# Reshaping a nanobody interface with HspQ

On the bacterial heat shock protein HspQ, this nanobody covers a stretch of β-strands and the helices and loops beside them, a surface that mixes hydrophobic and acidic side chains. All structures and changes in binding here come from computation, not measurement.

Target: MDETKTKFKIGQIIKHKLFDYTGVIFDIDPVYEGTEEWYEKMAQTKPPKDSPWCHVLVGDDDKTTYVAEKNIEEVLNPKPIKHPMVEYIFEEFDGKEYQLKFKAN

Starting nanobody, numbered sequentially: QVQLQESGGGLVQAGGSLRLSCAASGSIFFISLMGWYRQAPGKQRELVAAITSRGRPFYANSVKGRFTISRDNAANTVYLQMNSLKPEDTAVYYCNVPDLGSERKSPRYWGQGTQVTVSS

Computed backbone of the complex, before any changes:
């Protein structure tokens, strides 16, 4: 069911509105799906839980992050994301975005 | 601290199968991505497979179609079903949980590894 519109999609390059990083979305939850303890400790801006949250490979890093849709924005002239997992998750960058390399059902 | 315990390795003839398991324990709040890596003697550690919390799998090209990754989120456990094993799959297999979005650089959590040996 596509009940909640998301502003972003898997493979899209984004930047955080408040912190200095870019990354690529590799999965999206329609609502917050982490624990209450993680939210209290790590989601310092207390963004809404009832809207989408994105799993992101952080560029120039080996980390992932989990970020509310409301805290990220589009990158106008995106560049390839340097992250060790990109080549395993995505096809080559096409100049605009990434496509998932493999889907299993 | 998060602790990772791999199991399921062993010696098997080419064409055989093994199932690896990795259980995560300790201070586990939310694990976005779990994975298996392997390292053969004299080679760099390489990704084998990874799986997201929603169950979306990713595979290295060398194992695609032969290996299946799965996870049980309630048990914080990831599995690797390895079919049609080849001698080149011989390696120590490591479970990995990359840190999720911490305020500071956190190390990745690695298990001690489990040996898989495939004889011809």
């Amino acid at each position: 069911m596509d009940e909640t519109k998301t502003k972003f999609k898997i493979g899209q390059i984004i930047k955080h509105k408040l912190f200095d990083y870019t990354g690529v979305i590799f999965d999206i939850d329609p609502v917050y799906e982490g624990t209450e303890e993680w939210y209290e400790k790590m989601a310092q801006t207390k963004p809404p839980k009832d809207s989408p949250w994105c799993h992101v490979l952080v560029g120039d890093d080996d980390k992932t992050t989990y970020v509310a849709e409301k805290n990220i924005e589009e990158v106008l002239n995106p560049k390839p994301i340097k992250h060790p997992m990109v080549e395993y998750i995505f096809e080559e960058f096409d100049g605009k975005e990434y496509q998932l390399k493999f889907k299993a059902n | 601290q998060v602790q990772l315990q791999e199991s399921g390795g062993g010696l098997v003839q080419a064409g055989g199968s093994l199932r690896l398991s990795c259980a995560a324990s300790g201070s586990i709040f939310f694990i976005s991505l779990m994975g298996w890596y392997r390292q053969a003697p004299g080679k760099q550690r390489e990704l084998v497979a990874a799986i997201t919390s929603r169950g979306r799998p990713f595979y290295a090209n060398s194992v695609k179609g032969r290996f299946t990754i799965s996870r049980d989120n309630a048990a914080n456990t990831v599995y690797l079903q390895m079919n049609s094993l080849k001698p080149e799959d011989t390696a120590v297999y490591y479970c990995n949980v990359p840190d999720l979005g911490s305020e500071r650089k956190s190390p990745r959590y690695w298990g001690q590894g489990t040996q898989v040996t495939v004889s011809s």

Binder Leu47, Ala50, Thr52 and Phe58 cover the target's hydrophobic Phe26, Met85, Tyr88 and Ile89. Binder Arg54 and Arg56 pair with nearby acids, while Phe30 and Leu100 meet target Trp38. Each step modifies the current lead, the best design so far.

## Step 1: T52N+G101K

With T52N+G101K, the modelled interface deteriorates. Binder Thr52 had rested on target Phe26, and Gly101 had grazed target Met42 and Thr65. The variant cannot be placed reliably, so neither swap can be singled out.

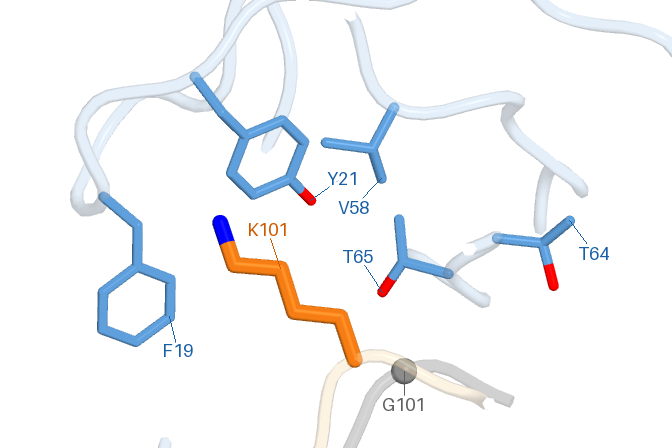
G101K, with the old residue gray, the new one orange, and target residues including Tyr21, Thr64 and Thr65 blue. Dashes in these pictures mark polar contacts in a single prediction; the description keeps to bonds found in a majority of the models.

## Step 2: L33S+F58Q

L33S+F58Q is predicted to be deleterious. Binder Leu33 lay near target Phe26 and Met85, and Phe58 against target Ile89. No dependable pose emerges, but polar replacements plausibly suit this greasy patch poorly.

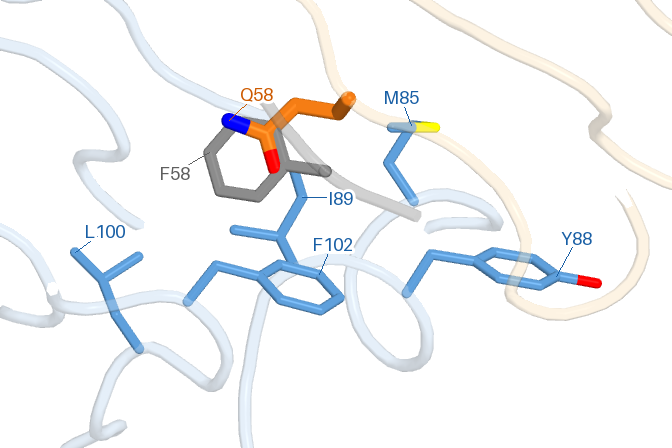
F58Q with target Met85, Tyr88 and Ile89.

## Step 3: F58L+G101L

F58L+G101L is expected to hurt. It removes the ring touching target Ile89 and enlarges a CDR3 glycine. The resulting pose is too uncertain to reveal a cause.

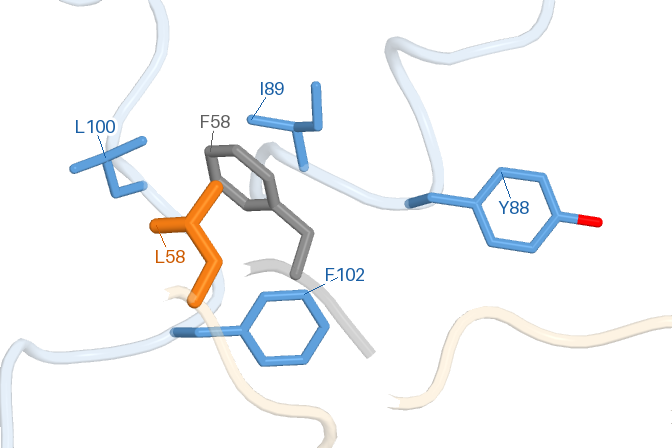
F58L with target Tyr88 and Ile89.

## Step 4: L100P+K105D

L100P+K105D improves the modelled interface and becomes the current lead. Where binder Leu100 leaned on target Trp38, proline hydrogen-bonds to it through the backbone and contacts target Thr65. Binder Asp105 forms a salt bridge with target Lys63, which the old lysine only brushed. Pairing opposite charges probably helps, and proline may also stiffen CDR3.

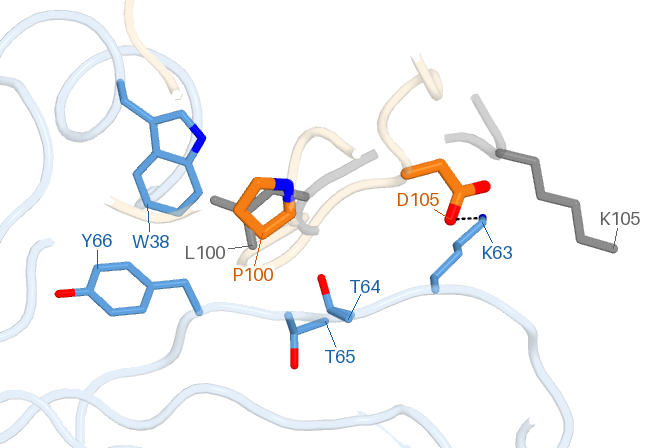
L100P+K105D with target Trp38, Lys63 and Thr65.

## Step 5: F30G+P98I

F30G+P98I is computed to be favorable and is carried forward. Binder position 30 skims target Glu33 before and after, and Ile98 just reaches target Thr64, where proline had no stable partner. Binder Phe29 now settles against target Thr35, Glu37 and Trp38, suggesting a useful shift in CDR1.

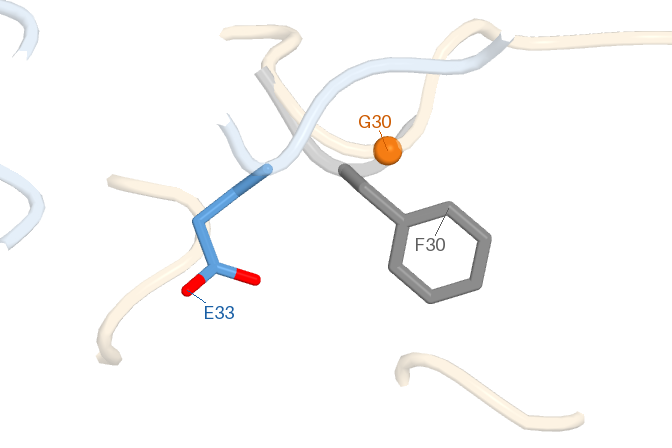
F30G with target Glu33.

## Step 6: F58I

F58I is predicted to be neutral, so Phe58 stays. The ring touches target Phe26 and Ile89, whereas isoleucine touches Tyr88 and Ile89. One hydrophobic contact apparently substitutes for another.

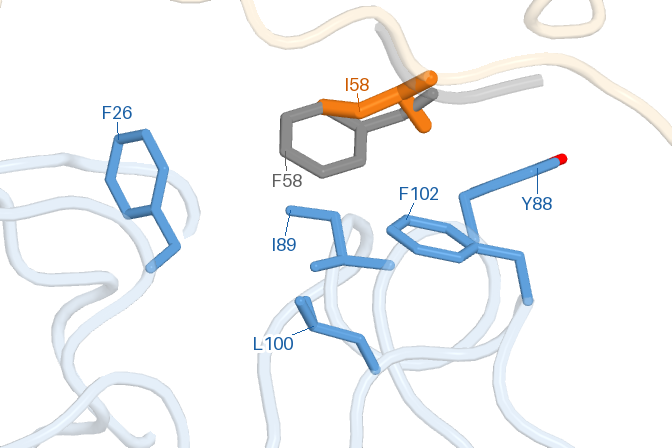
F58I with target Phe26, Tyr88 and Ile89.

## Step 7: T52H

T52H is far inferior by the score. Histidine preserves threonine's hydrogen bond to target Asp27 but loses its contact with target Phe26. The site seems to need a compact residue that provides both.

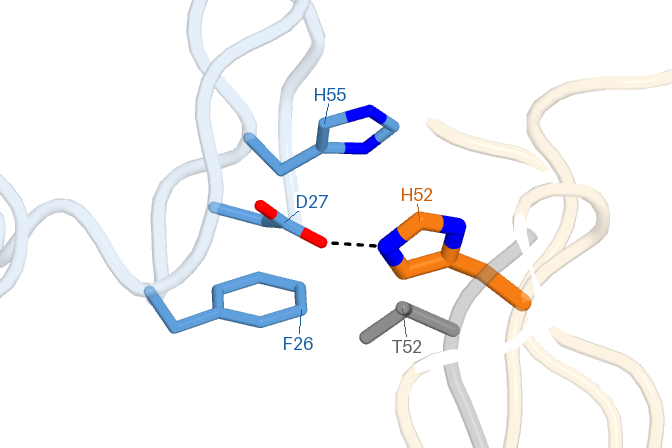
T52H with target Phe26, Asp27 and His55.

## Step 8: P107E

P107E is expected to help and joins the current lead. Neither residue holds a lasting target contact, so the effect is probably indirect. Removing proline may let CDR3 adjust: binder Ile98 closes on target Thr64, and Ser102 hydrogen-bonds to the backbone of target Met42.

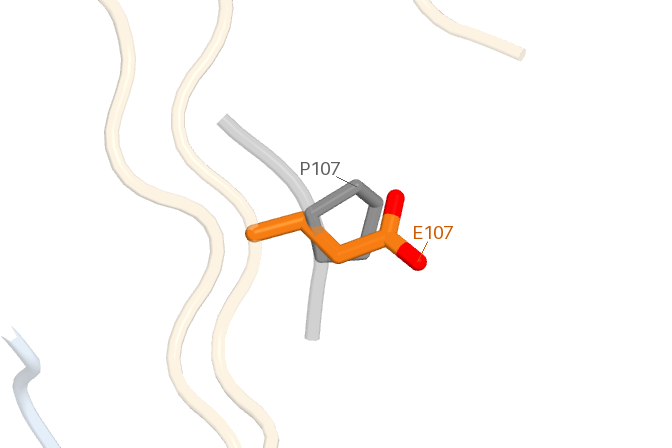
P107E, with no target residue near enough to draw.

## Step 9: F58Y

The modelled interface deteriorates sharply with F58Y. Tyrosine still touches target Ile89, but trades packing against target Phe26 for a hydrogen bond to its backbone. That bond may not repay the cost of burying a hydroxyl among hydrophobic groups.

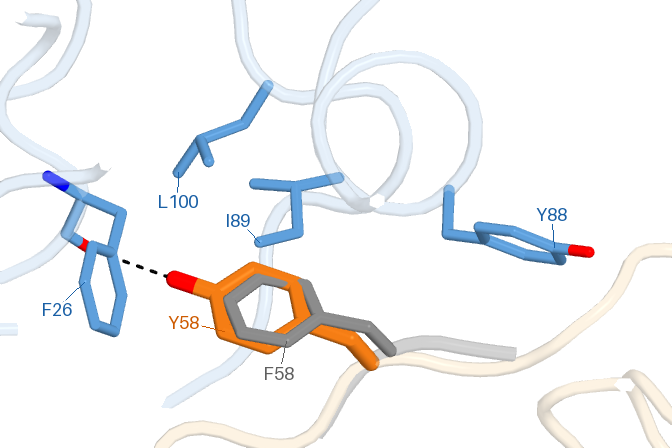
F58Y with target Phe26, Ile89 and Leu100.

## Step 10: S27G+S53W

S27G+S53W is computed to be unfavorable. Binder position 27 loses a faint contact with target Glu37, and position 53 merely grazes target Glu33 instead of His55. Farther away, binder Ser102 releases target Met42, which may contribute.

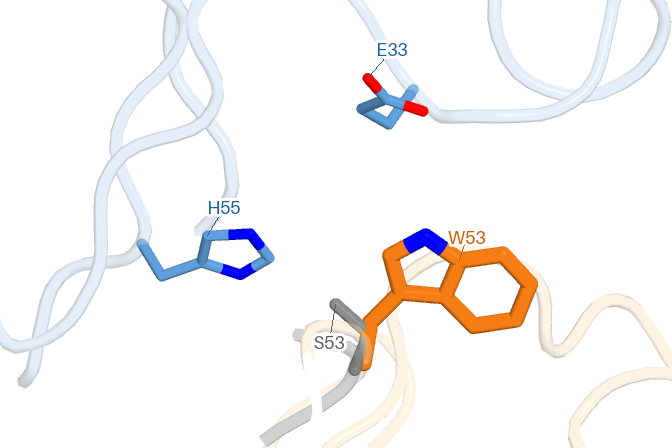
S53W with target Glu33 and His55.

## Step 11: R54N+P100M

R54N+P100M is about level by the score and is not kept. Binder Arg54 had rested on target Asp29, whereas asparagine hydrogen-bonds to both Asp27 and Asp29. Binder Met100 retains target Thr65 and Tyr66, while the backbone bond to target Trp38 passes to binder Gly101. Gains and losses seem to cancel.

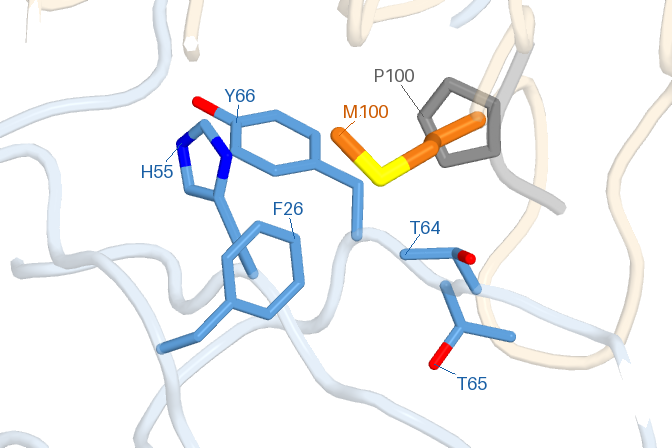
P100M with target Thr64, Thr65 and Tyr66.

## Step 12: R54L+R104D

R54L+R104D is predicted to be strongly deleterious. Binder Leu54 still meets target Asp29, and Asp104 gains a backbone hydrogen bond to target Lys63. A nonpolar group beside a carboxylate is a plausible liability, though the swaps are not separated.

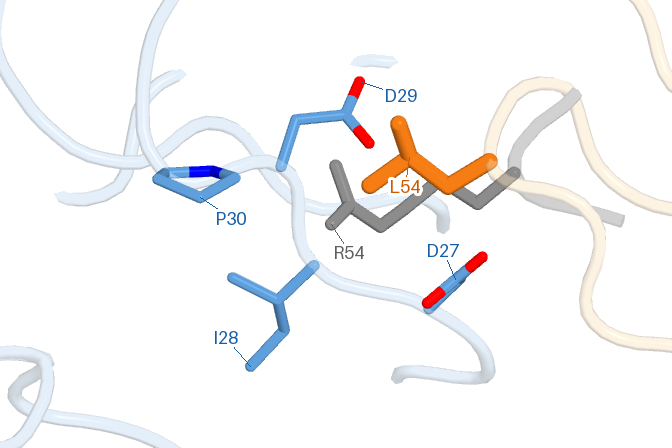
R54L with target Asp27 and Asp29.

## Step 13: T52Y+R54G

T52Y+R54G is expected to hurt badly. Like histidine earlier, binder Tyr52 bonds to target Asp27 but gives up target Phe26. Binder Gly54 also abandons target Asp29, so either loss could matter.

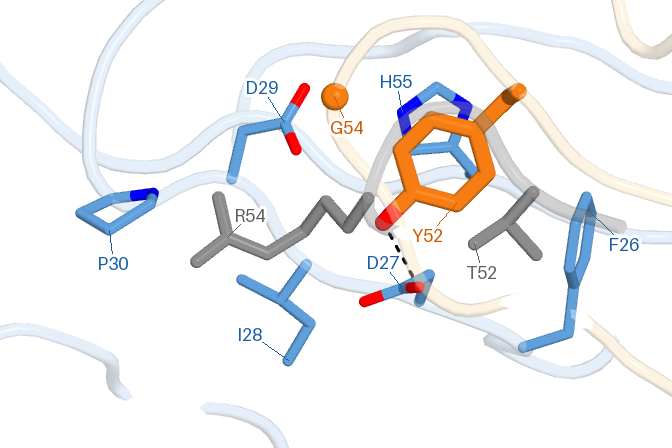
T52Y+R54G with target Phe26, Asp27 and Asp29.

## Step 14: L33R+R108N

By the score, L33R+R108N is markedly inferior. Binder Leu33 had nestled against target Phe26 and Met85, and Arg108 had bonded to the backbone of target Asp62. Charge in the hydrophobic patch is a suspect, but there is no trustworthy pose to check.

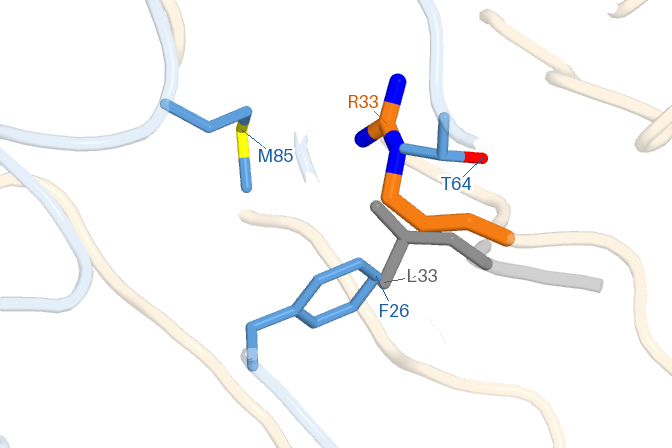
L33R with target Phe26, Thr64 and Met85.

## Step 15: F29Q+S106W

F29Q+S106W is computed to be unfavorable. Binder Gln29 turns a glancing contact with target Thr35 into a hydrogen bond. However, binder Trp106 lacks serine's bond to the backbone of target Thr64, a loss that may outweigh the gain.

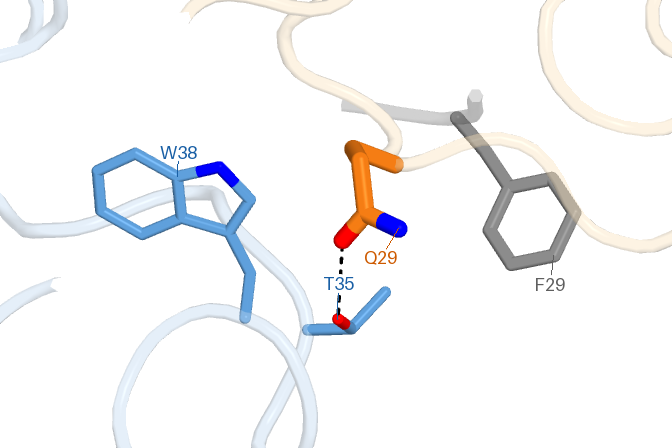
F29Q with target Thr35 and Trp38.

## Step 16: R104Y

R104Y is predicted to make little difference, and arginine remains. It only skims target Lys63, as tyrosine does target Met42 and Gln44, consistent with a peripheral position.

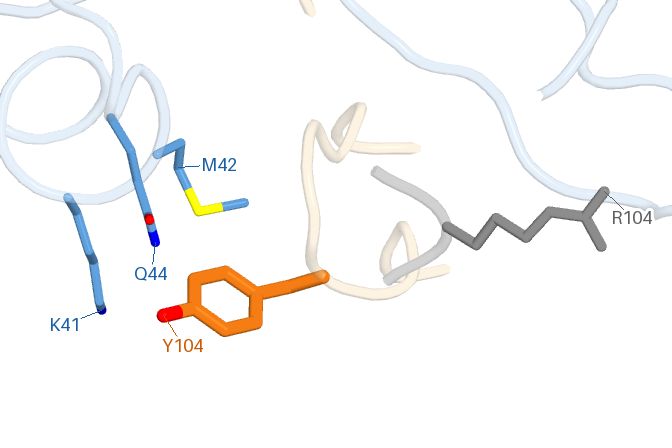
R104Y with target Met42 and Gln44, the old binder overlaid on the new pose.

## Step 17: F58G+R104N

With F58G+R104N, the modelled interface deteriorates greatly. Binder Asn104 adds a backbone bond to target Lys63, but Gly58 forfeits the ring's contacts with target Phe26 and Ile89. Uncovering that patch is the likelier cause.

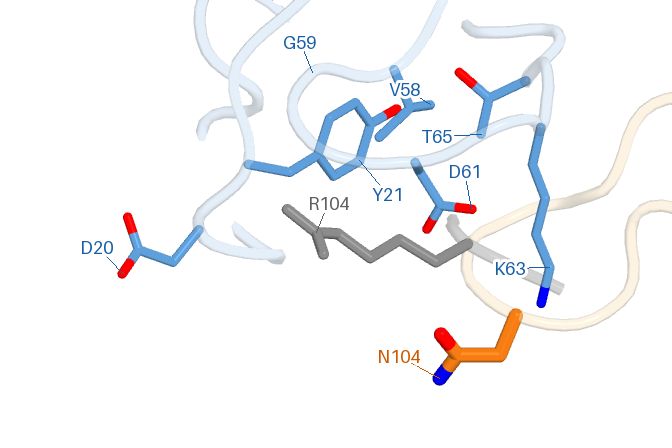
R104N with target Tyr21, Lys63 and Thr65.

## Step 18: G101L

G101L is superior by the score and is adopted. Local contacts do not explain this: glycine's backbone bonds to target Thr64 and Tyr66 disappear, and leucine hardly reaches target Trp38. The benefit may lie elsewhere, as binder Glu103 now hydrogen-bonds to target His16 and Leu47 meets target Met85. In step 3, the same swap came with F58L and a different CDR3, so context appears to matter.

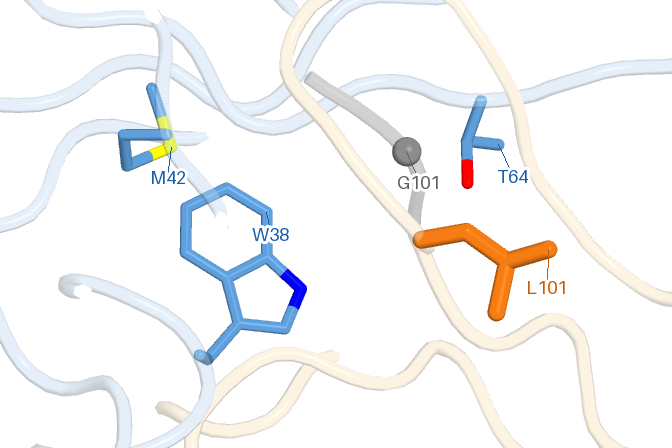
G101L with target Trp38, Met42 and Thr64.

## Step 19: P100F+L101F

P100F+L101F is computed to be highly unfavorable. Binder Phe100 adds contacts with target His55 and Thr64, while Phe101 stays marginal. Binder Ile31, however, loses target Trp38 and His55, suggesting that the added bulk displaces a useful neighbor.

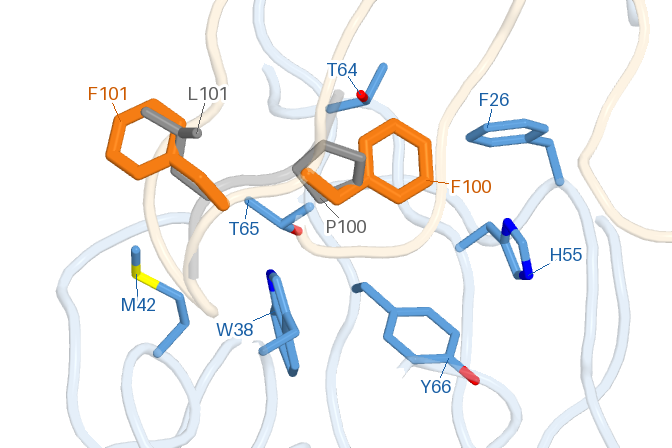
P100F+L101F with target Trp38, His55 and Tyr66.

## What HspQ wants from a binder

The best design comes from step 18. It carries F30G+P98I+L100P+G101L+K105D+P107E and is far superior to the start by the score, with a confidently predicted interface.

Final nanobody: QVQLQESGGGLVQAGGSLRLSCAASGSIFGISLMGWYRQAPGKQRELVAAITSRGRPFYANSVKGRFTISRDNAANTVYLQMNSLKPEDTAVYYCNVIDPLSERDSERYWGQGTQVTVSS

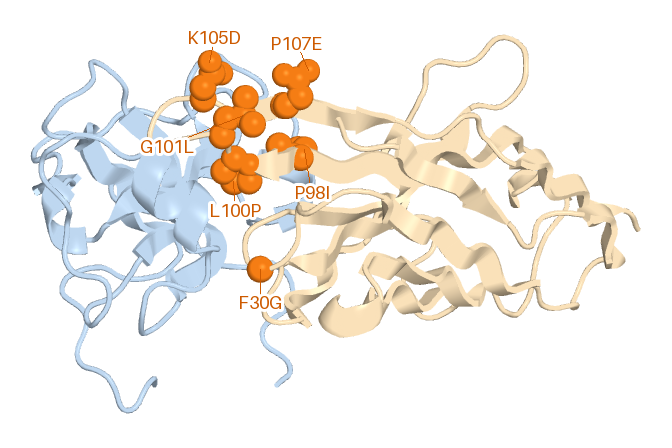
The final complex, with the target pale blue, the binder pale orange and the changed side chains as orange spheres.

The predictions favor nonpolar cover for target Phe26, Met85, Tyr88 and Ile89, supplied by binder Leu33, Leu47 and Phe58, with isoleucine tolerated at 58. A compact Thr52 links target Phe26 and Asp27. Opposite target Asp27 and Asp29, binder positions 54 and 56 offer positive charge, although a neutral hydrogen-bond donor may serve at 54.

In CDR3, the favored arrangement sets Pro100 against target Thr65 and Tyr66, Asp105 opposite target Lys63, and Glu103 beside target His16 and Asn71. Binder Ser106 and Arg108 bond to the target backbone, while Leu101 and Glu107 seem to act through loop shape.

The predictions argue against large rings at binder position 52 and tyrosine at 58. Less directly, paired swaps warn against polar residues at 33, glutamine or glycine at 58, leucine or glycine at 54, and CDR3 bulk that parts binder Ile31 from target Trp38 and His55.